Target, the toxin RelE from unclassified Bacteroides (possibly one domain of it): MIRRIIFHKHHFLEFYQNLDSEVQEKIEYVFYIIRNSEIIPSKFFKSLEGAEGLYEIRIQFSNNIFRIFCFFDEDHIVILLHGLQKKSQKLLKKEIIKAAYLRQEYYREKGIKKS
Starting binder, a nanobody: QVQLQESGGGLVQAGGSLTLSCAVSGLTFSTYPMGWFRQAPGKEREFVAAINWSGDSTYYTDSVKGRFTISRDNAKNTVFLQMNSLKPEDTAVYYCAAGQFPGPHKIKLPGFWDYWGQGTQVTVSS

RelE toxins are known for cutting messenger RNA on the ribosome. The site considered here combines helical residues between Phe12 and Asn36 with a strand running from Arg4 to Phe7. It is rich in aromatic rings (Phe7, Tyr16, Phe31, Tyr32), with an acidic patch at Glu25 and Glu28 and basic groups at Arg4 and Arg35.

The starting nanobody reaches it with all three loops. In CDR1, Ser30 and Thr31 meet the target's His10 and Leu13. In CDR2, Trp53 lies over the same helix. CDR3 does the rest: Phe101 and Pro102 sit among the aromatic rings, His105 meets the glutamates, and Asp114 forms a salt bridge with Arg35. Residues are numbered sequentially along each chain.

Every structure and every binding effect below comes from computer modelling, not from an experiment. Each candidate modifies the current lead, and replaces it only if predicted to be better.

## Candidate 1: position 106

The change is tyrosine in place of Lys106, in CDR3. The lysine has no steady contact with the target. The candidate is predicted to bind more weakly than the starting design, which remains the current lead. Tyr106 does pack against the target's Glu25, Glu28 and Tyr29, but Thr31 loses Leu13 and Trp53 loses Glu14. Perhaps the new ring's contacts come at the expense of the other loops.

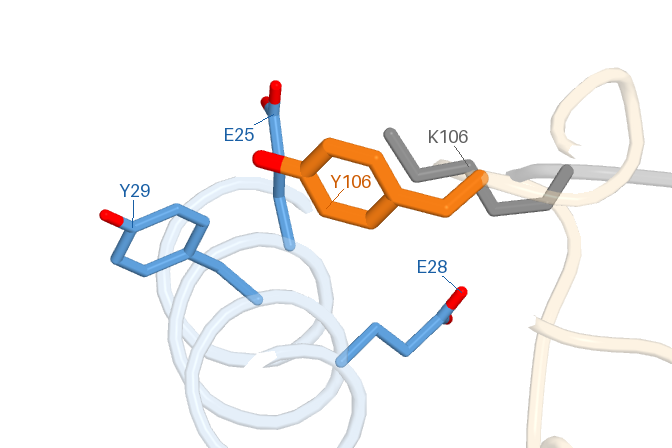
Tyrosine in place of Lys106 (old side chain gray, new one orange), with the target's Glu25, Glu28 and Tyr29 in blue. Dashes in these pictures mark polar contacts in a single prediction; some don't hold up in repeat predictions, and the text doesn't count them.

## Candidate 2: positions 53 and 100

Two changes come together: histidine in place of Trp53, and leucine in place of Gln100. Trp53 packs on the target's His10, Leu13, Glu14 and Gln17 and hydrogen-bonds to Gln17; the Gln100 side chain hydrogen-bonds to the backbone of Ile5. The pair is computed to be strongly unfavorable, and the lead stands. The model finds no reliable placement for the binder. Histidine is smaller than tryptophan and leucine cannot hydrogen-bond through its side chain, so either change could contribute.

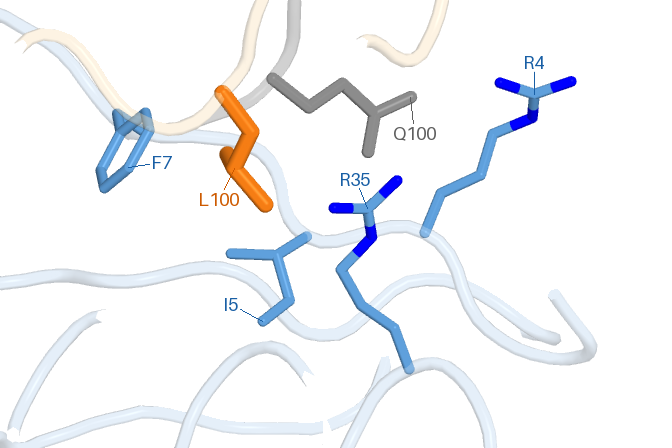
Leucine in place of Gln100, near the target's Arg4, Ile5, Phe7 and Arg35.

## Candidate 3: position 31

Here arginine takes the place of Thr31, a CDR1 residue that packs on the target's Leu13. This candidate is predicted to bind much more weakly, so the lead is unchanged. No dependable binding pose emerges. A long, charged side chain is probably a poor partner for a greasy leucine.

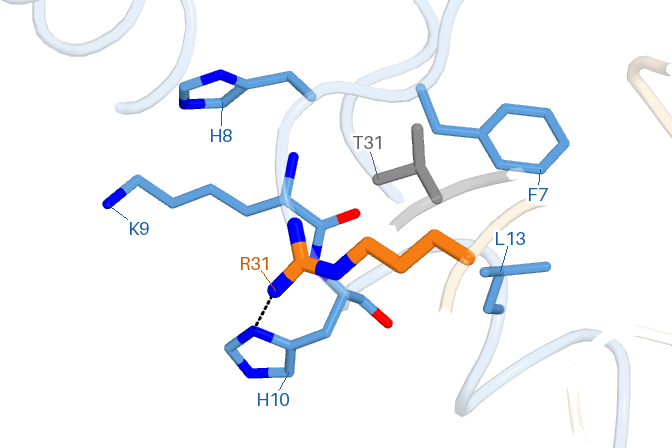
Arginine in place of Thr31, with the target's Phe7, His8, Lys9, His10 and Leu13.

## Candidate 4: position 53

Arginine in place of Trp53 is now tried alone. The tryptophan is the main CDR2 contact, covering His10, Leu13, Glu14 and Gln17. The change is computed to be highly unfavorable, and the lead is kept. The modelled complex is too uncertain to assign new contacts. Arginine lacks the broad aromatic surface that tryptophan lays over this helix, which may be the problem in this setting.

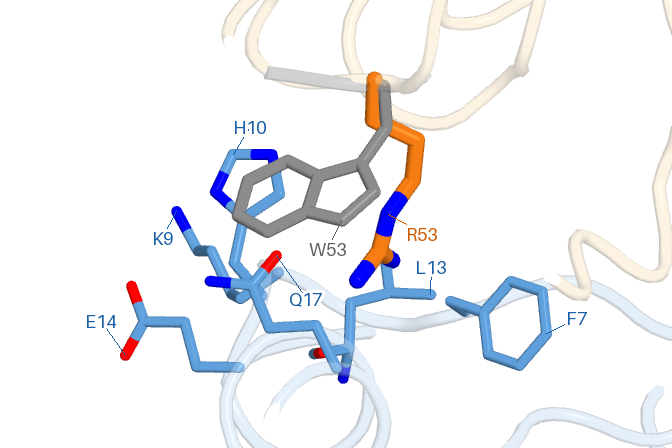
Arginine in place of Trp53, laid onto the earlier design's pose, near the target's Phe7, Lys9, His10, Leu13, Glu14 and Gln17.

## Candidate 5: positions 31 and 112

Leucine replaces Thr31, and serine replaces Phe112. Thr31 packs on the target's Leu13, while Phe112, in CDR3, packs on its Tyr32. Together they are predicted to bind more weakly; the lead does not change. The binder shifts: Leu31 now packs on His10, Ser112 makes only fleeting contact with Tyr32, Arg35 and Asn36, and Trp53 loses His10 and Glu14. Serine's small polar side chain offers little to an aromatic ring, though the shares of the two changes cannot be separated.

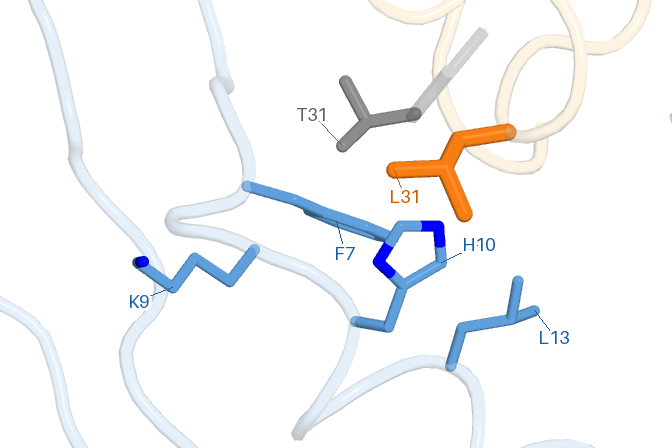
Leucine in place of Thr31, with the target's Phe7, Lys9, His10 and Leu13.

## Candidate 6: position 31

Serine in place of Thr31 is a minimal change, removing one methyl group from the residue that packs on the target's Leu13. Even so, it is computed to be very unfavorable, and the lead remains. The binder can no longer be placed with confidence. The lost methyl may weaken the contact with Leu13, but that alone hardly accounts for so large an effect.

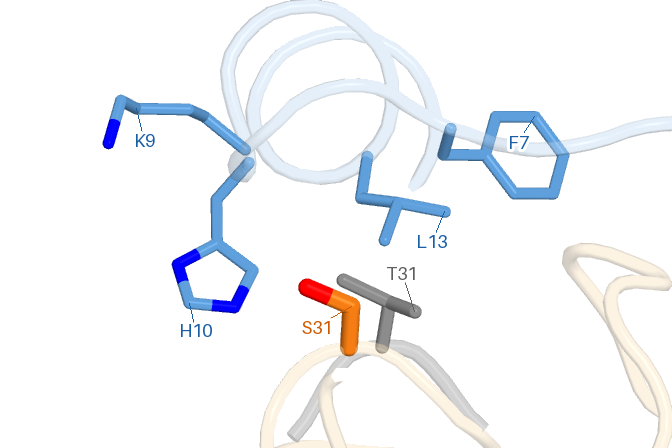
Serine in place of Thr31, with the target's Phe7, Lys9, His10 and Leu13.

## Candidate 7: position 53

Threonine now stands in place of Trp53, the residue spread over the target's His10, Leu13, Glu14 and Gln17. The candidate is predicted to bind far more weakly, leaving the lead as it was. Again the model settles on no trustworthy pose. Threonine is much smaller and has no ring, so most of the tryptophan's contact surface is presumably lost.

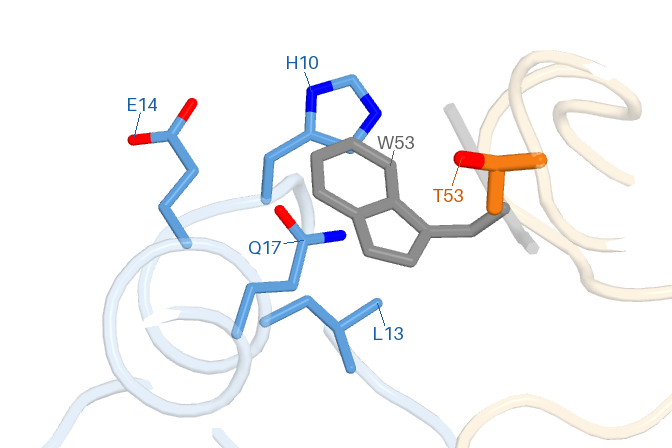
Threonine in place of Trp53, with the target's His10, Leu13, Glu14 and Gln17.

## Candidate 8: position 32

Asparagine replaces the binder's Tyr32, a CDR1 residue that only grazes the target's Ile6. The change is computed to be essentially neutral, so the lead is retained. Asn32 has no steady contact with the target. The likely reason is simple: the tyrosine contributed little there, so little was lost.

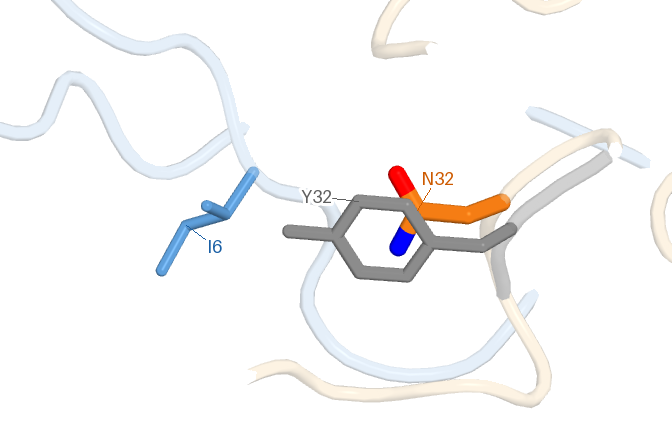
Asparagine in place of the binder's Tyr32, with the target's Ile6.

## Candidate 9: positions 53 and 114

Threonine in place of Trp53 returns, joined by tyrosine in place of Asp114. The tryptophan covers the helix from His10 to Gln17; the aspartate, in CDR3, forms a salt bridge with the target's Arg35. The pair is predicted to bind much more weakly, and the lead holds. No convincing pose is found. Tyrosine cannot supply the negative charge facing Arg35, but the threonine change already failed alone, so the effect at 114 is hidden.

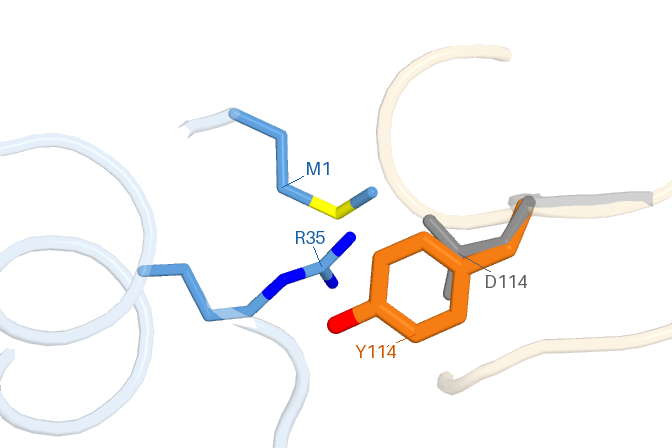
Tyrosine in place of Asp114, laid onto the earlier design's pose, with the target's Met1 and Arg35.

## Candidate 10: position 30

The change is glutamine in place of Ser30, whose backbone hydrogen-bonds to the target's His10. It is computed to be severely unfavorable, and the lead stays. The model loses confidence in where the binder sits. Glutamine keeps a backbone that could make the same bond, so the contacts do not explain the result; its greater bulk may disturb the loop.

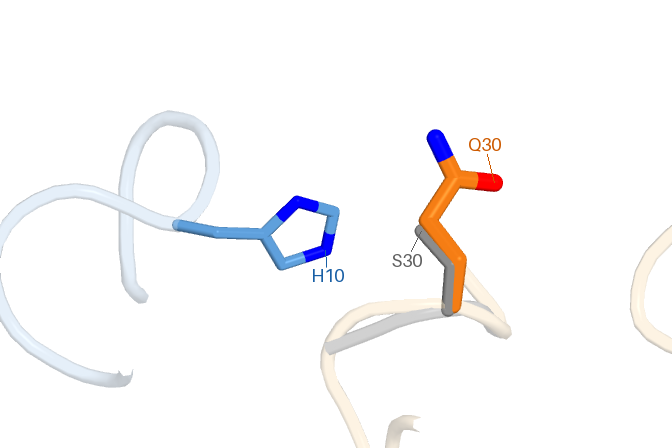
Glutamine in place of Ser30, laid onto the earlier design's pose, with the target's His10.

## Candidate 11: positions 52 and 114

Tyrosine replaces Asn52, in CDR2, and threonine replaces Asp114. Asn52 barely meets the target's Gln17, whereas Asp114 holds the salt bridge with Arg35. This candidate is predicted to bind far more weakly, so the lead persists. It has no reliable pose. Threonine is uncharged and cannot keep the salt bridge, a plausible cause, though the larger residue at 52 may also matter.

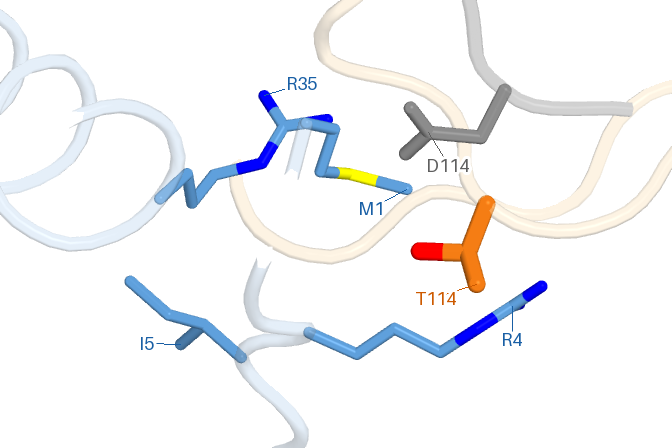
Threonine in place of Asp114, with the target's Met1, Arg4, Ile5 and Arg35.

## Candidate 12: position 53

Histidine in place of Trp53, seen earlier with a second change, is tested by itself. The tryptophan's partners are still His10, Leu13, Glu14 and Gln17. The change is computed to be strongly unfavorable, and the lead is untouched. The binder's placement is again unresolved. Histidine is aromatic but smaller and more polar, apparently not enough to stand in for tryptophan here.

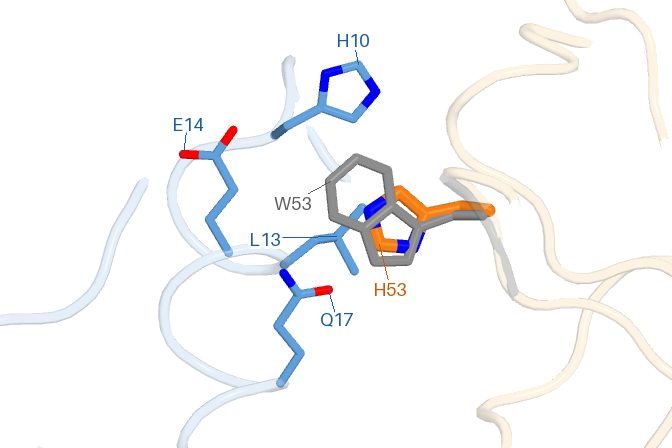
Histidine in place of Trp53, laid onto the earlier design's pose, with the target's His10, Leu13, Glu14 and Gln17.

## Candidate 13: position 31

Aspartate takes the place of Thr31, which packs on the target's Leu13. The result is predicted to bind much more weakly; the lead continues. No pose can be trusted. A negative charge beside leucine gives up greasy contact without an evident partner in return, which probably hurts.

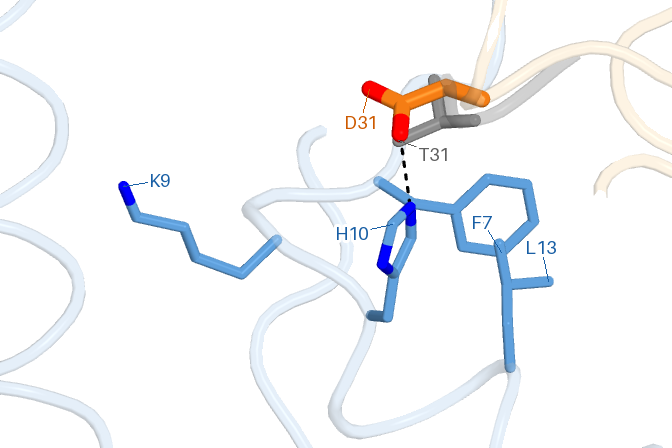
Aspartate in place of Thr31, with the target's Phe7, Lys9, His10 and Leu13.

## Candidate 14: positions 100 and 112

Both Gln100 and Phe112 become leucine. Gln100 hydrogen-bonds through its side chain to the backbone of the target's Ile5, and Phe112 packs on Tyr32. The pair is computed to be unfavorable, and the lead is not replaced. Its pose is uncertain. Leucine at 100 cannot make the hydrogen bond, and leucine at 112 has no ring to set against Tyr32; which matters more is unknown.

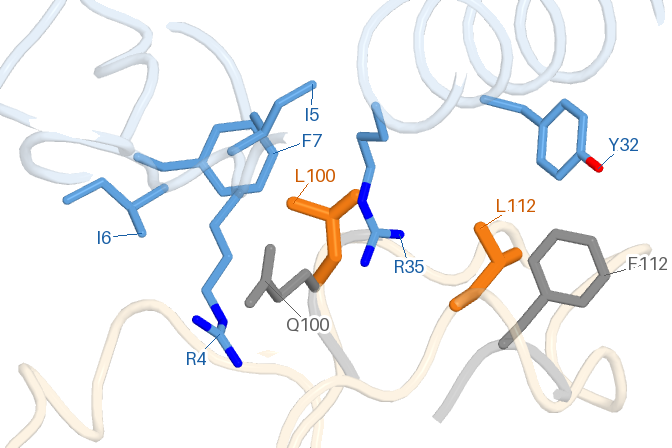
Leucine in place of both Gln100 and Phe112, with the target's Arg4, Ile5, Ile6, Phe7, Tyr32 and Arg35.

## Candidate 15: positions 53 and 106

Arginine in place of Trp53 is combined with tyrosine in place of Lys106. The tryptophan covers His10, Leu13, Glu14 and Gln17; the lysine has no steady partner. Together they are predicted to bind more tightly, and this candidate becomes the current lead, carrying both changes forward. The binder shifts. Arg53 scarcely meets Leu13, while Tyr106 packs on Glu25, Glu28 and Tyr29, Gln100 packs on Phe7 with its backbone hydrogen-bonded to Arg35, and Pro102 reaches Glu28. Each change was unfavorable alone, so the gain belongs to the pair; perhaps losing the tryptophan frees CDR3 to settle differently.

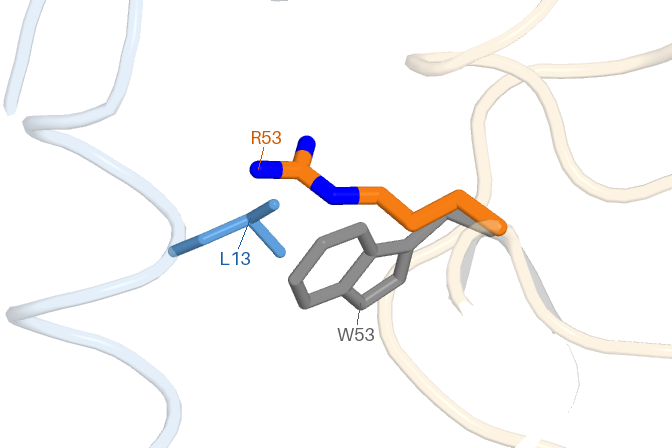
Arginine in place of Trp53, with the old binder laid onto the new pose, near the target's Leu13.

## Candidate 16: positions 105 and 109

Aspartate replaces His105, and valine replaces Leu109, both in CDR3. In the new lead, His105 packs on the target's Glu25 and Glu28 and hydrogen-bonds to Glu28 through both side chain and backbone; Leu109 packs on Tyr32. The pair is computed to be very unfavorable, so the lead remains. No firm pose results. Aspartate would put a negative charge beside two glutamates, a likely source of repulsion, though the shorter valine may add to the loss.

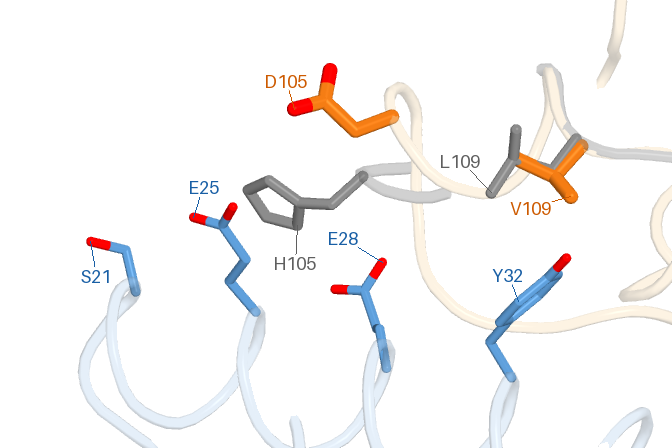
Aspartate in place of His105 and valine in place of Leu109, laid onto the earlier design's pose, with the target's Ser21, Glu25, Glu28 and Tyr32.

## Candidate 17: positions 104 and 106

Aspartate replaces Pro104, and arginine replaces Tyr106. The proline only brushes the target's Glu28, while the tyrosine packs on Glu25, Glu28 and Tyr29. The candidate is predicted to bind far more weakly, and the lead is kept. The model offers no confident placement. Aspartate near Glu28 is probably unwelcome; arginine might have been expected to suit the glutamates, but its own effect cannot be isolated.

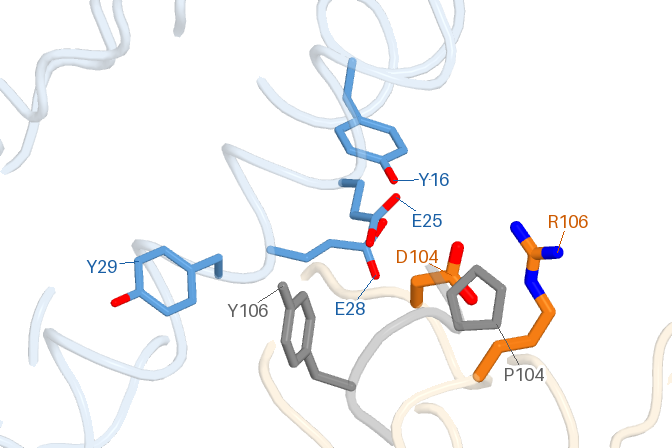
Arginine in place of Tyr106 and aspartate in place of Pro104, laid onto the earlier design's pose, with the target's Tyr16, Glu25, Glu28 and Tyr29.

## Candidate 18: position 112

Isoleucine takes the place of Phe112, which in the current lead packs on the target's Glu28 and Tyr32 and hydrogen-bonds to Arg35 through its backbone. The change is computed to be favorable, and the candidate becomes the lead. Ile112 keeps Tyr32 and the backbone bond, gives up Glu28 and now packs on Arg35. A compact greasy side chain may fit this spot better than a large ring.

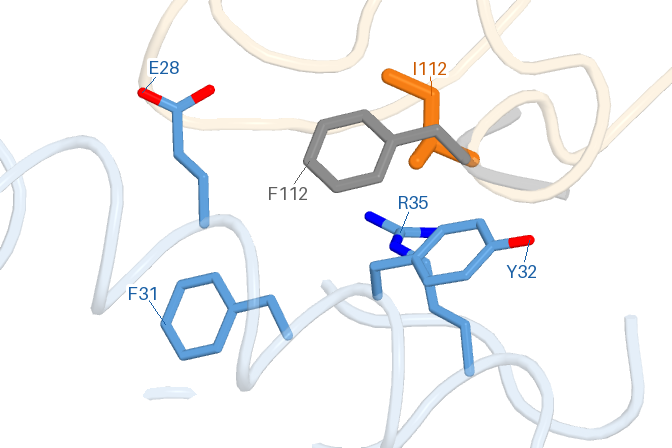
Isoleucine in place of Phe112, with the target's Glu28, Phe31, Tyr32 and Arg35.

## What this target wants from a binder

The overall best is this last candidate, with Arg53, Tyr106 and Ile112. It is predicted to bind far more tightly than the starting design, with moderate confidence in its modelled interface.

Final binder: QVQLQESGGGLVQAGGSLTLSCAVSGLTFSTYPMGWFRQAPGKEREFVAAINRSGDSTYYTDSVKGRFTISRDNAKNTVFLQMNSLKPEDTAVYYCAAGQFPGPHYIKLPGIWDYWGQGTQVTVSS

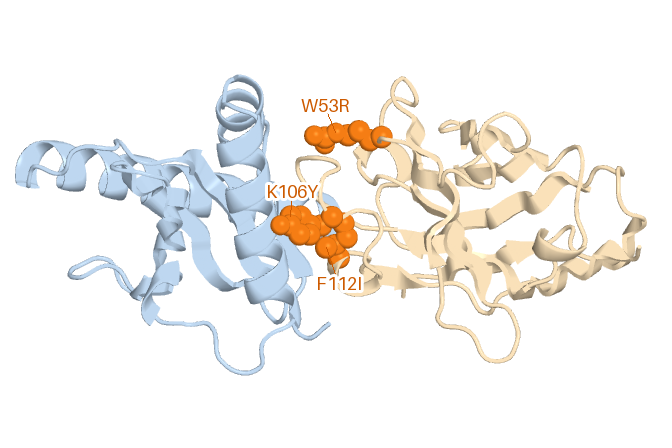
The whole final complex, target pale blue and binder pale orange, with side chains that differ from the start as orange spheres.

The predictions favor a binder that works mainly through CDR3. Near Phe7, Tyr16 and Phe31, they favor the compact, greasy Pro102, with Gln100 alongside on Phe7. Against Glu25 and Glu28, they favor His105 for hydrogen bonding and Tyr106 for packing. Acidic residues at 104 and 105 look unwise there, though each was tried only with a second change.

Around Tyr32 and Arg35, the predictions favor greasy side chains at 109 and 112. Isoleucine at 112 is supported in the shifted pose; serine and leucine fared worse in the original one, each alongside another change. Asp114 is worth keeping for its salt bridge with Arg35, although its replacements were never tested alone. Tyr115 adds packing on Arg4.

Position 53 depends on context. With Lys106, the predictions favor tryptophan over arginine, threonine or histidine; with Tyr106, arginine is accepted. Thr31 and Ser30 are best left alone in the original pose, where every replacement was predicted to be worse; they were not retested after the shift. The broader lesson is to judge changes in combination, because one that fails alone may succeed once the binder settles differently.